# A helical minibinder against a Phytophthora parasitica RxLR effector

The surface covered by the binder is a mostly helical face of an RxLR effector protein from Phytophthora parasitica, with aromatic and aliphatic side chains bordered by polar and charged ones. All structures and outcomes here are computed predictions, with no assay behind them.

Target sequence: MLNLKRTRAKMIENPLFRIWYNYGLYFNRMNLKTKWDPIVELTQVYGGDKQLASMLVAVMKTPSTEIVATKLQSWQVSLWLTRRMKLAKVHSLLGVEGTMADDVSQFLYKQYVAAYEKYIGPSTG

Starting binder, 91 residues: SLRELREEREKKFKKFNKRLDKILARIDEIEEKAKAKGSKNSETIEFYLRIARRLISFMSSAGETNFDEEIEKFIEQFERALEELVEEYLA

Predicted structure:
């Protein structure tokens, strides 16, 4: 169980993932109308928004994957923001409940709230 | 001529699809090897092969509009990455 979870958390270091990631960037560059979203496909591979978010949070803590994980996570948050995903839903997806105040999930949630207020407007709650 | 250009494009696209079919067949072989070996890595291999199948689907759905030398480089890297997977987890 732990080895499989750690392997999936390190998947973004795998050459197959890197090829898929780089091909997606290439495809989007050659097609000015970006029809295919790499984050949408990754969400399906991992089995949902929560599963992908959990993996990205975990791999951000590892130096070898931090940069790529942070970039993918920003794309995921960007997609959530584009879809006007409610704050309560993002709170759940990031697994904030029950974490310590200095947990990276708390930081990520605060970032989403700030972006939401800036680009969408104050939450009406 | 326009006919000659279209025929050359169709030939390259057929070659591209044939190569994707070979990669898919190789993925199937690796999956069978992982199951037969019964190693603790089989779930890990199956996870990575799921990613590989998604990449095939993506490349197939891109169609022939962007088929060029860069695509061939991605295909070569893909084939190499599958063999590295075998070496790392099934050797």
């Amino acid at each position: 169980m732990l080895n499989l979870k750690r392997t999936r958390a390190k998947m973004i270091e795998n050459p197959l993932f890197r090829i898929w990631y780089n091909y997606g960037l290439y495809f989007n560059r050659m097609n000015l109308k970006t029809k295919w979203d790499p984050i949408v496909e990754l969400t399906q591979v991992y089995g949902g928004d929560k599963q992908l978010a959990s993996m990205l949070v975990a791999v951000m803590k590892t130096p070898s994957t931090e940069i790529v994980a942070t970039k993918l996570q920003s794309w995921q948050v960007s997609l959530w923001l584009t879809r006007r995903m409610k704050l309560a839903k993002v709170h759940s997806l990031l697994g904030v409940e029950g974490t310590m105040a200095d947990d990276v999930s708390q930081f990520l949630y605060k970032q989403y709230v700030a972006a939401y207020e800036k680009y969408i407007g104050p939450s009406t709650g | 001529s326009l006919r000659e250009l279209r025929e050359e494009r169709e030939k390259k696209f057929k070659k591209f699809n044939k190569r994707l079919d070979k990669i898919l067949a190789r993925i199937d072989e690796i999956e069978e090897k992982a199951k037969a070996k019964g190693s603790k890595n089989s779930e890990t291999i199956e996870f990575y092969l799921r990613i590989a199948r998604r990449l095939i689907s993506f490349m197939s759905s891109a169609g022939e509009t962007n088929f060029d030398e860069e695509i061939e480089k991605f295909i070569e890297q893909f084939e190499r990455a599958l063999e590295e997977l075998v070496e790392e987890y099934l050797a």

The binder's helix 2 runs from target M11, past W20, to target Y23, F27 and W36. Its helix 3 lies along target L16, I19 and Y26. Every replacement is in the binder, and each variant is built on and compared with the incumbent, the best design so far.

## E43N+F58M+Q77F

E43N+F58M+Q77F scores level with the start, which remains the incumbent. On helix 2, methionine 58 keeps target Y23 and W36 but loses G24 and F27. N43 finds no steady partner, and F77 meets target I19 as glutamine did. An aromatic ring at 58 appears dispensable.

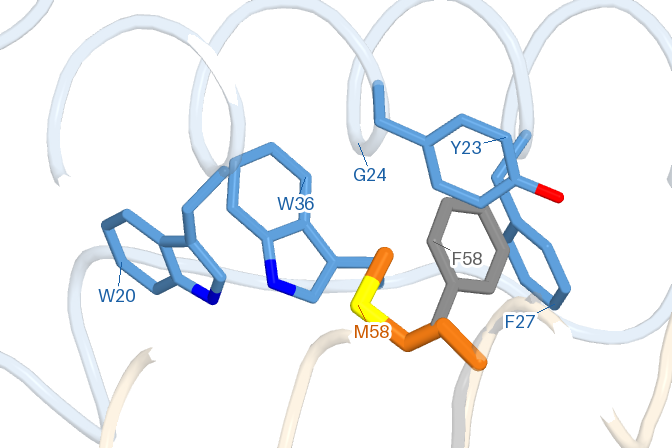
F58M beside target Y23, F27 and W36, with the old binder overlaid on the new pose (old side chain gray, new orange, target blue). Only one of the repeated predictions is pictured each time, with dashes for its possible hydrogen bonds; the text goes by what most predictions agree on, which may be fewer bonds.

## F58S+N66E

F58S+N66E is expected to be a weaker binder. No reliable pose emerges. Serine may be too small for the aromatic patch F58 covered, and replacing loop residue N66 may cost its hydrogen bond to target N31.

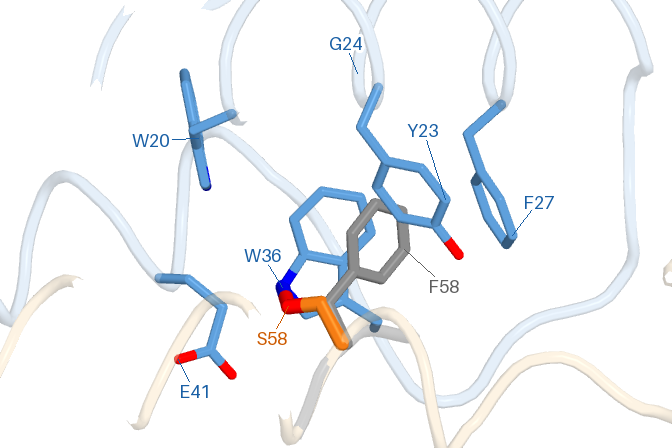
F58S near target Y23, F27 and W36.

## Y48L+F58N

With Y48L+F58N the modelled interface improves, and both are carried forward. Position 48, on helix 2, trades target T7 and M11 for L16, a natural partner for leucine. N58 stays against the target's aromatics and hydrogen-bonds to Y23, while binder E43 gains a salt bridge to target R8. Neither replacement can be credited alone.

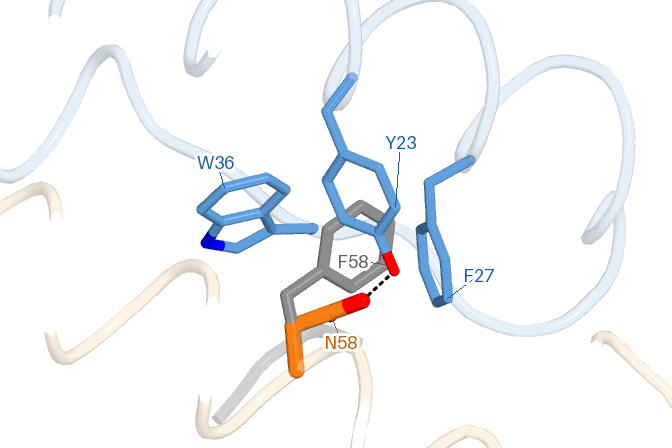
F58N with target Y23, F27 and W36, the old binder overlaid on the new pose.

## F47I+F74V+A81W

F47I+F74V+A81W scores far below the incumbent. Its placement is too uncertain to read. Isoleucine may underfill the site F47 occupied among target M11, F17, L42 and V45; tryptophan may crowd target P15 and L16; and valine shortens the reach toward target Y26.

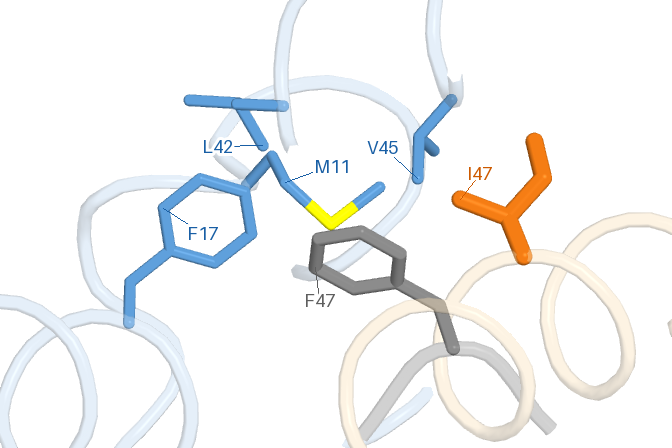
F47I amid target M11, F17, L42 and V45.

## N58L

N58L is expected to be a stronger binder and becomes the incumbent. Leucine gives up the hydrogen bond but still touches target Y23, F27 and W36. Similar to asparagine in size, it probably suits these rings better because it buries no polar amide.

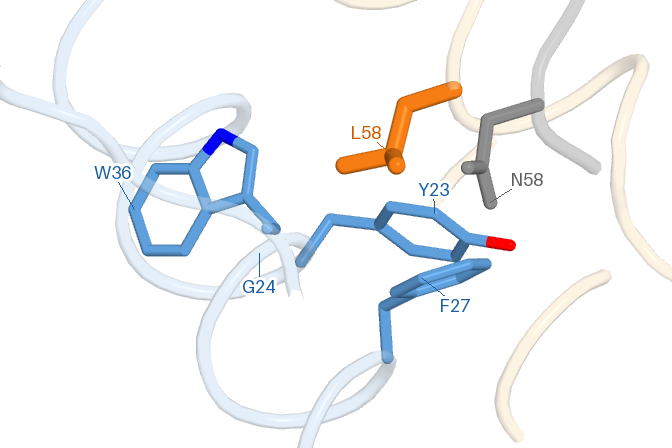
N58L beside target Y23, F27 and W36.

## A62K+D68A+F74L+L82I

A62K+D68A+F74L+L82I leaves the modelled interface about as good, so the incumbent stays. On helix 3, A68 loses the hydrogen bond to target Y26, L74 trades target N22 and Y26 for I19, and I82 retains target L16. K62 has no lasting contact. Holding Y26 this way seems optional.

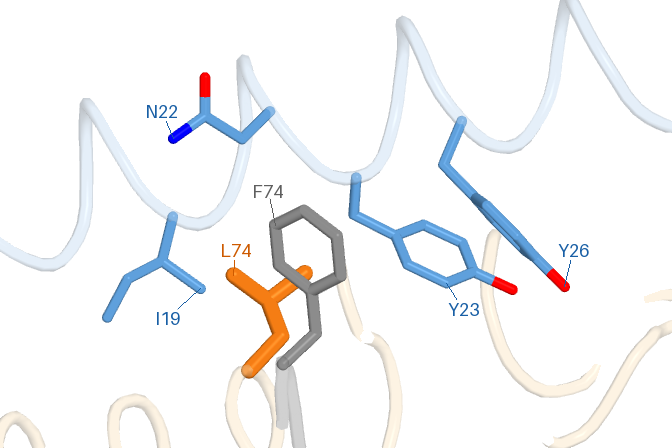
F74L among target I19, N22, Y23 and Y26.

## E70K

E70K scores much the same and is set aside. Lysine rests against target Y26 as glutamate did, although its charge sits near the positive target R29. The contact probably relies on the aliphatic stem both residues share.

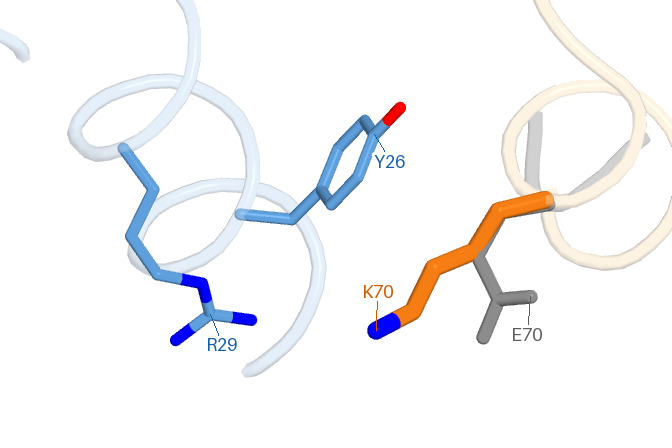
E70K near target Y26 and R29.

## I51V+L55M+L58F+Q77Y

With I51V+L55M+L58F+Q77Y the modelled interface deteriorates sharply, leaving no trustworthy pose. Three replacements reshape the helix 2 stripe over target W20 and Y23, while the fourth faces target I19. The start accommodated F58, so the combination may be the problem.

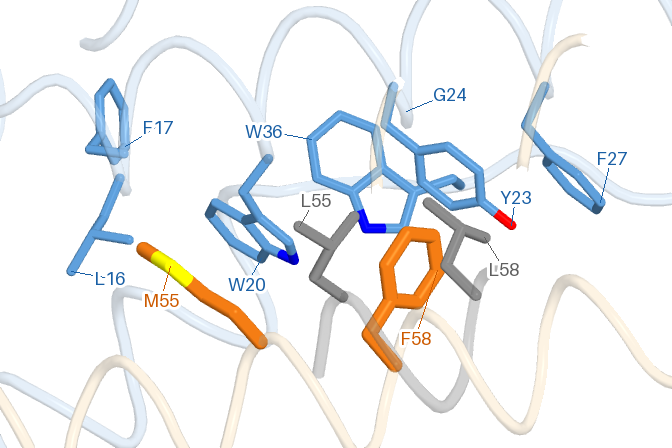
L58F and L55M near target W20, Y23, F27 and W36.

## E43Q+N66R+F74M

E43Q+N66R+F74M scores on a par with the incumbent and is not kept. Q43 settles against target M11, and R66 against target M30. M74 keeps only target Y23, again suggesting that position 74 needs no ring.

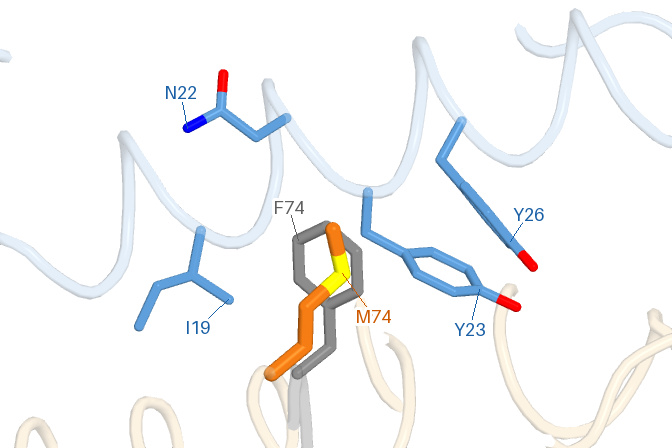
F74M beside target I19, N22, Y23 and Y26.

## M59I+A62G+E70K+L85F

M59I+A62G+E70K+L85F scores above the incumbent and succeeds it. On helix 3, F85 sits against target L16, which leucine only grazed. I59 and K70 keep target Y23 and Y26 respectively, and G62 just brushes target F27. The added hydrophobic cover is a plausible cause but is not isolated; E70K alone was neutral.

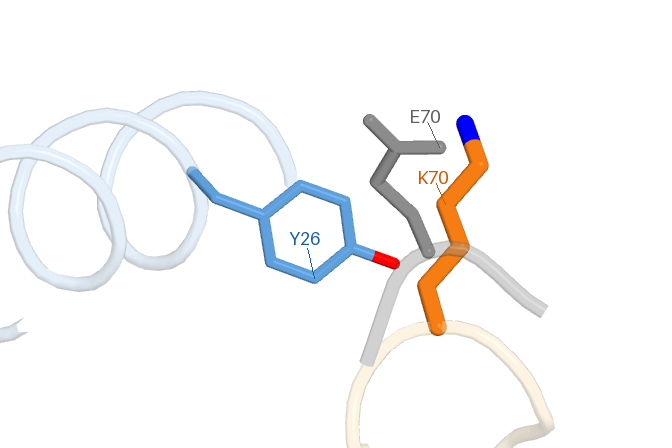
E70K against target Y26.

## S61K

S61K leaves the predicted binding essentially unchanged and is not adopted. Lysine reaches from helix 2 onto target F27, which serine hardly met. Elsewhere, binder T65 takes over from N66 in hydrogen-bonding to target N31. An extra contact need not bring a net gain.

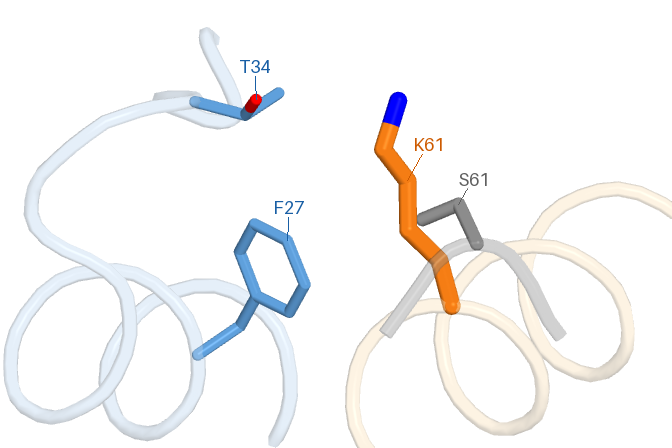
S61K near target F27 and T34.

## L48H+L58F+K70L+A81W

L48H+L58F+K70L+A81W is expected to be a much weaker binder. No dependable pose is found. Histidine brings polarity to a site beside target M11 and L16, and tryptophan adds bulk at target P15. L58F and A81W have each appeared in another steep decline, but never alone.

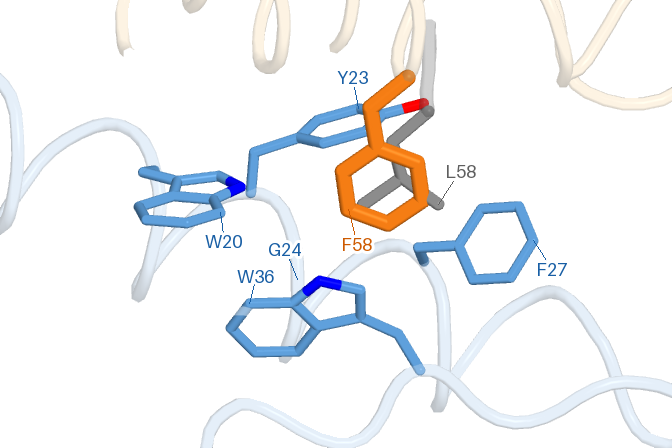
L58F near target W20, Y23, F27 and W36.

## F47L+A81G+Y89F

The modelled interface deteriorates with F47L+A81G+Y89F. The pose shifts: position 47 leaves the pocket around target F17 and meets target M55 and L72. G81 only skims target P15 and L16, and F89 remains marginal. The ring at 47 may help fix the binder's position.

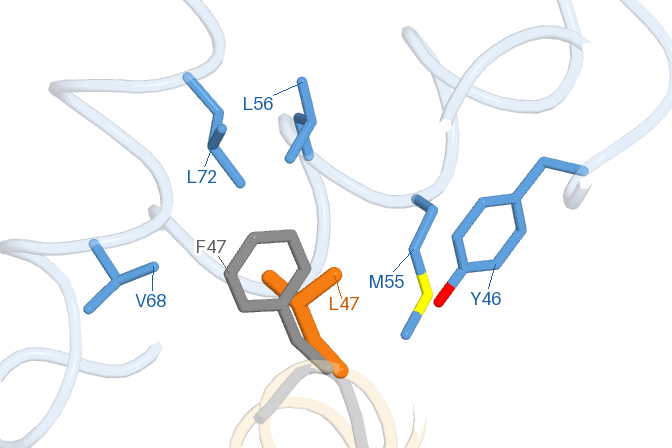
F47L with target Y46, M55 and L72, the old binder overlaid on the new pose.

## E43D+Q77K+F85Y

E43D+Q77K+F85Y scores below the incumbent. The shorter D43 keeps the salt bridge to target R8 but loses M11. Y85 still meets target L16, bringing a hydroxyl toward a nonpolar partner, and K77 stays peripheral. Binder I51 also loses target F17, so poorer hydrophobic packing may be responsible.

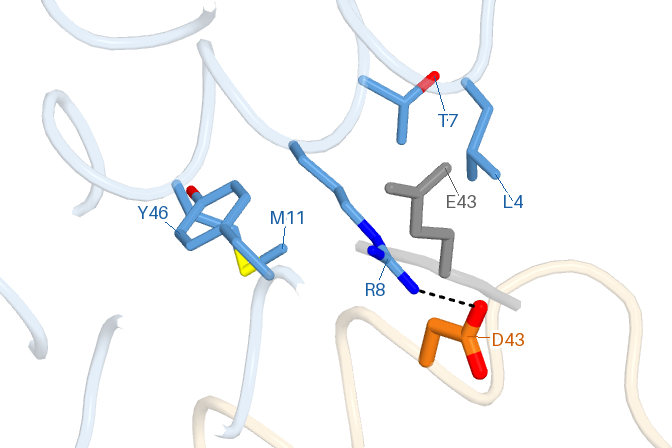
E43D near target R8, M11 and Y46.

## S61K+D68K+F74V

S61K+D68K+F74V improves the modelled interface, and all three are carried forward. K61 lies on target F27, K68 gives up the hydrogen bond to target Y26, and V74 keeps only target Y23. S61K alone was neutral, so the gain presumably involves the other two, though their contacts do not explain it.

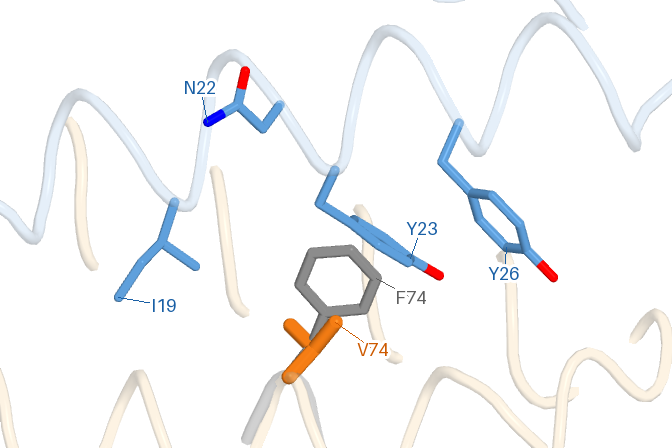
F74V among target I19, N22, Y23 and Y26.

## E43V+R54S+V74M+Y89E

E43V+R54S+V74M+Y89E is expected to be a weaker binder. V43 forfeits a salt bridge to target R8 and a hydrogen bond to Y46. On helix 2, S54 hydrogen-bonds to target W20 and E41, but loses arginine's salt bridge to E41 and its contacts with Q44 and V45. M74 adds target I19, and E89 has no steady partner. The lost charge pairs are a likely cost.

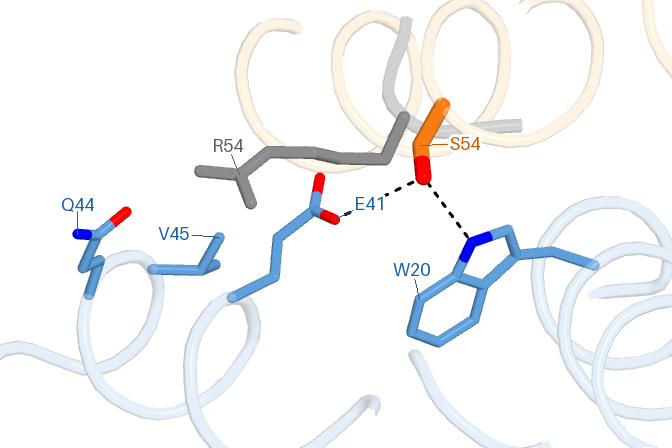
R54S with target W20, E41, Q44 and V45.

## L58E+I71Y

L58E+I71Y scores well below the incumbent, with no credible pose. Burying a carboxylate among target Y23, F27 and W36 is probably costly, although the bulkier Y71 on helix 3 may contribute.

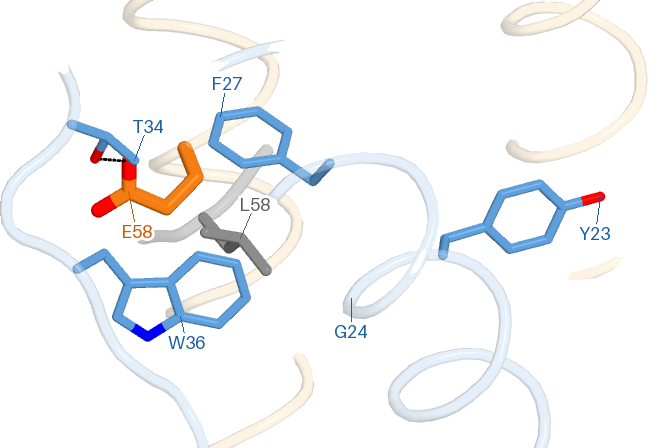
L58E near target Y23, F27 and W36.

## L58D+G62R+L82V

With L58D+G62R+L82V the modelled interface deteriorates severely, and the pose is again unresolved. Aspartate resembles the tolerated asparagine in shape, which makes charge a suspect. R62 also adds bulk near target F27, and V82 offers target L16 less surface.

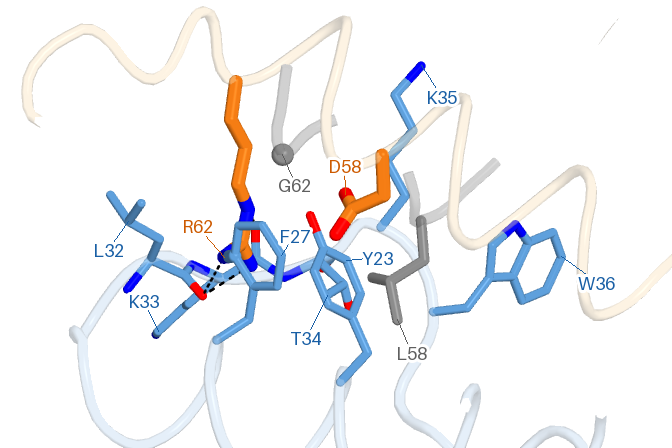
L58D and G62R near target Y23, F27, K33 and W36.

## The final design

The best design carries Y48L+F58L+M59I+S61K+A62G+D68K+E70K+F74V+L85F. It scores far above the start, and its interface is confidently predicted.

Final sequence: SLRELREEREKKFKKFNKRLDKILARIDEIEEKAKAKGSKNSETIEFLLRIARRLISLISKGGETNFKEKIEKVIEQFERALEEFVEEYLA

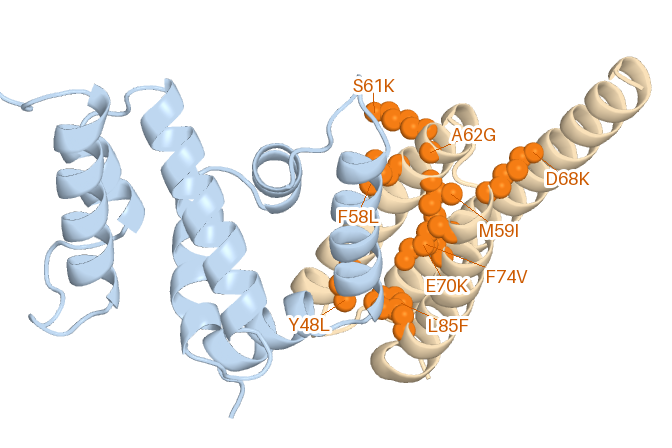
The final complex, with the target pale blue, the binder pale orange and side chains that differ from the start as orange spheres.

## What this target wants

The predictions favor a hydrophobic stripe on binder helix 2: phenylalanine at 47 among target M11, F17, L42, V45 and Y46, and aliphatic residues at 48, 51, 55 and 59 along target L16, W20 and Y23. Position 58 suits a medium-sized nonpolar residue against target Y23, F27 and W36. Leucine over asparagine there is the only gain traced to a single replacement.

At the edges, the predictions favor keeping binder E43 and R54, paired with target R8 and E41. On helix 3, they favor nonpolar F78, L82 and F85 around target L16, with a small alanine at 81. Position 70 accepts either charge, and 74 accepts several hydrophobic sizes.

The changes to avoid are acids or serine at 58, smaller residues at 47, tryptophan at 81 and removal of both salt bridges. Each appeared only alongside other replacements, so these warnings remain inferences.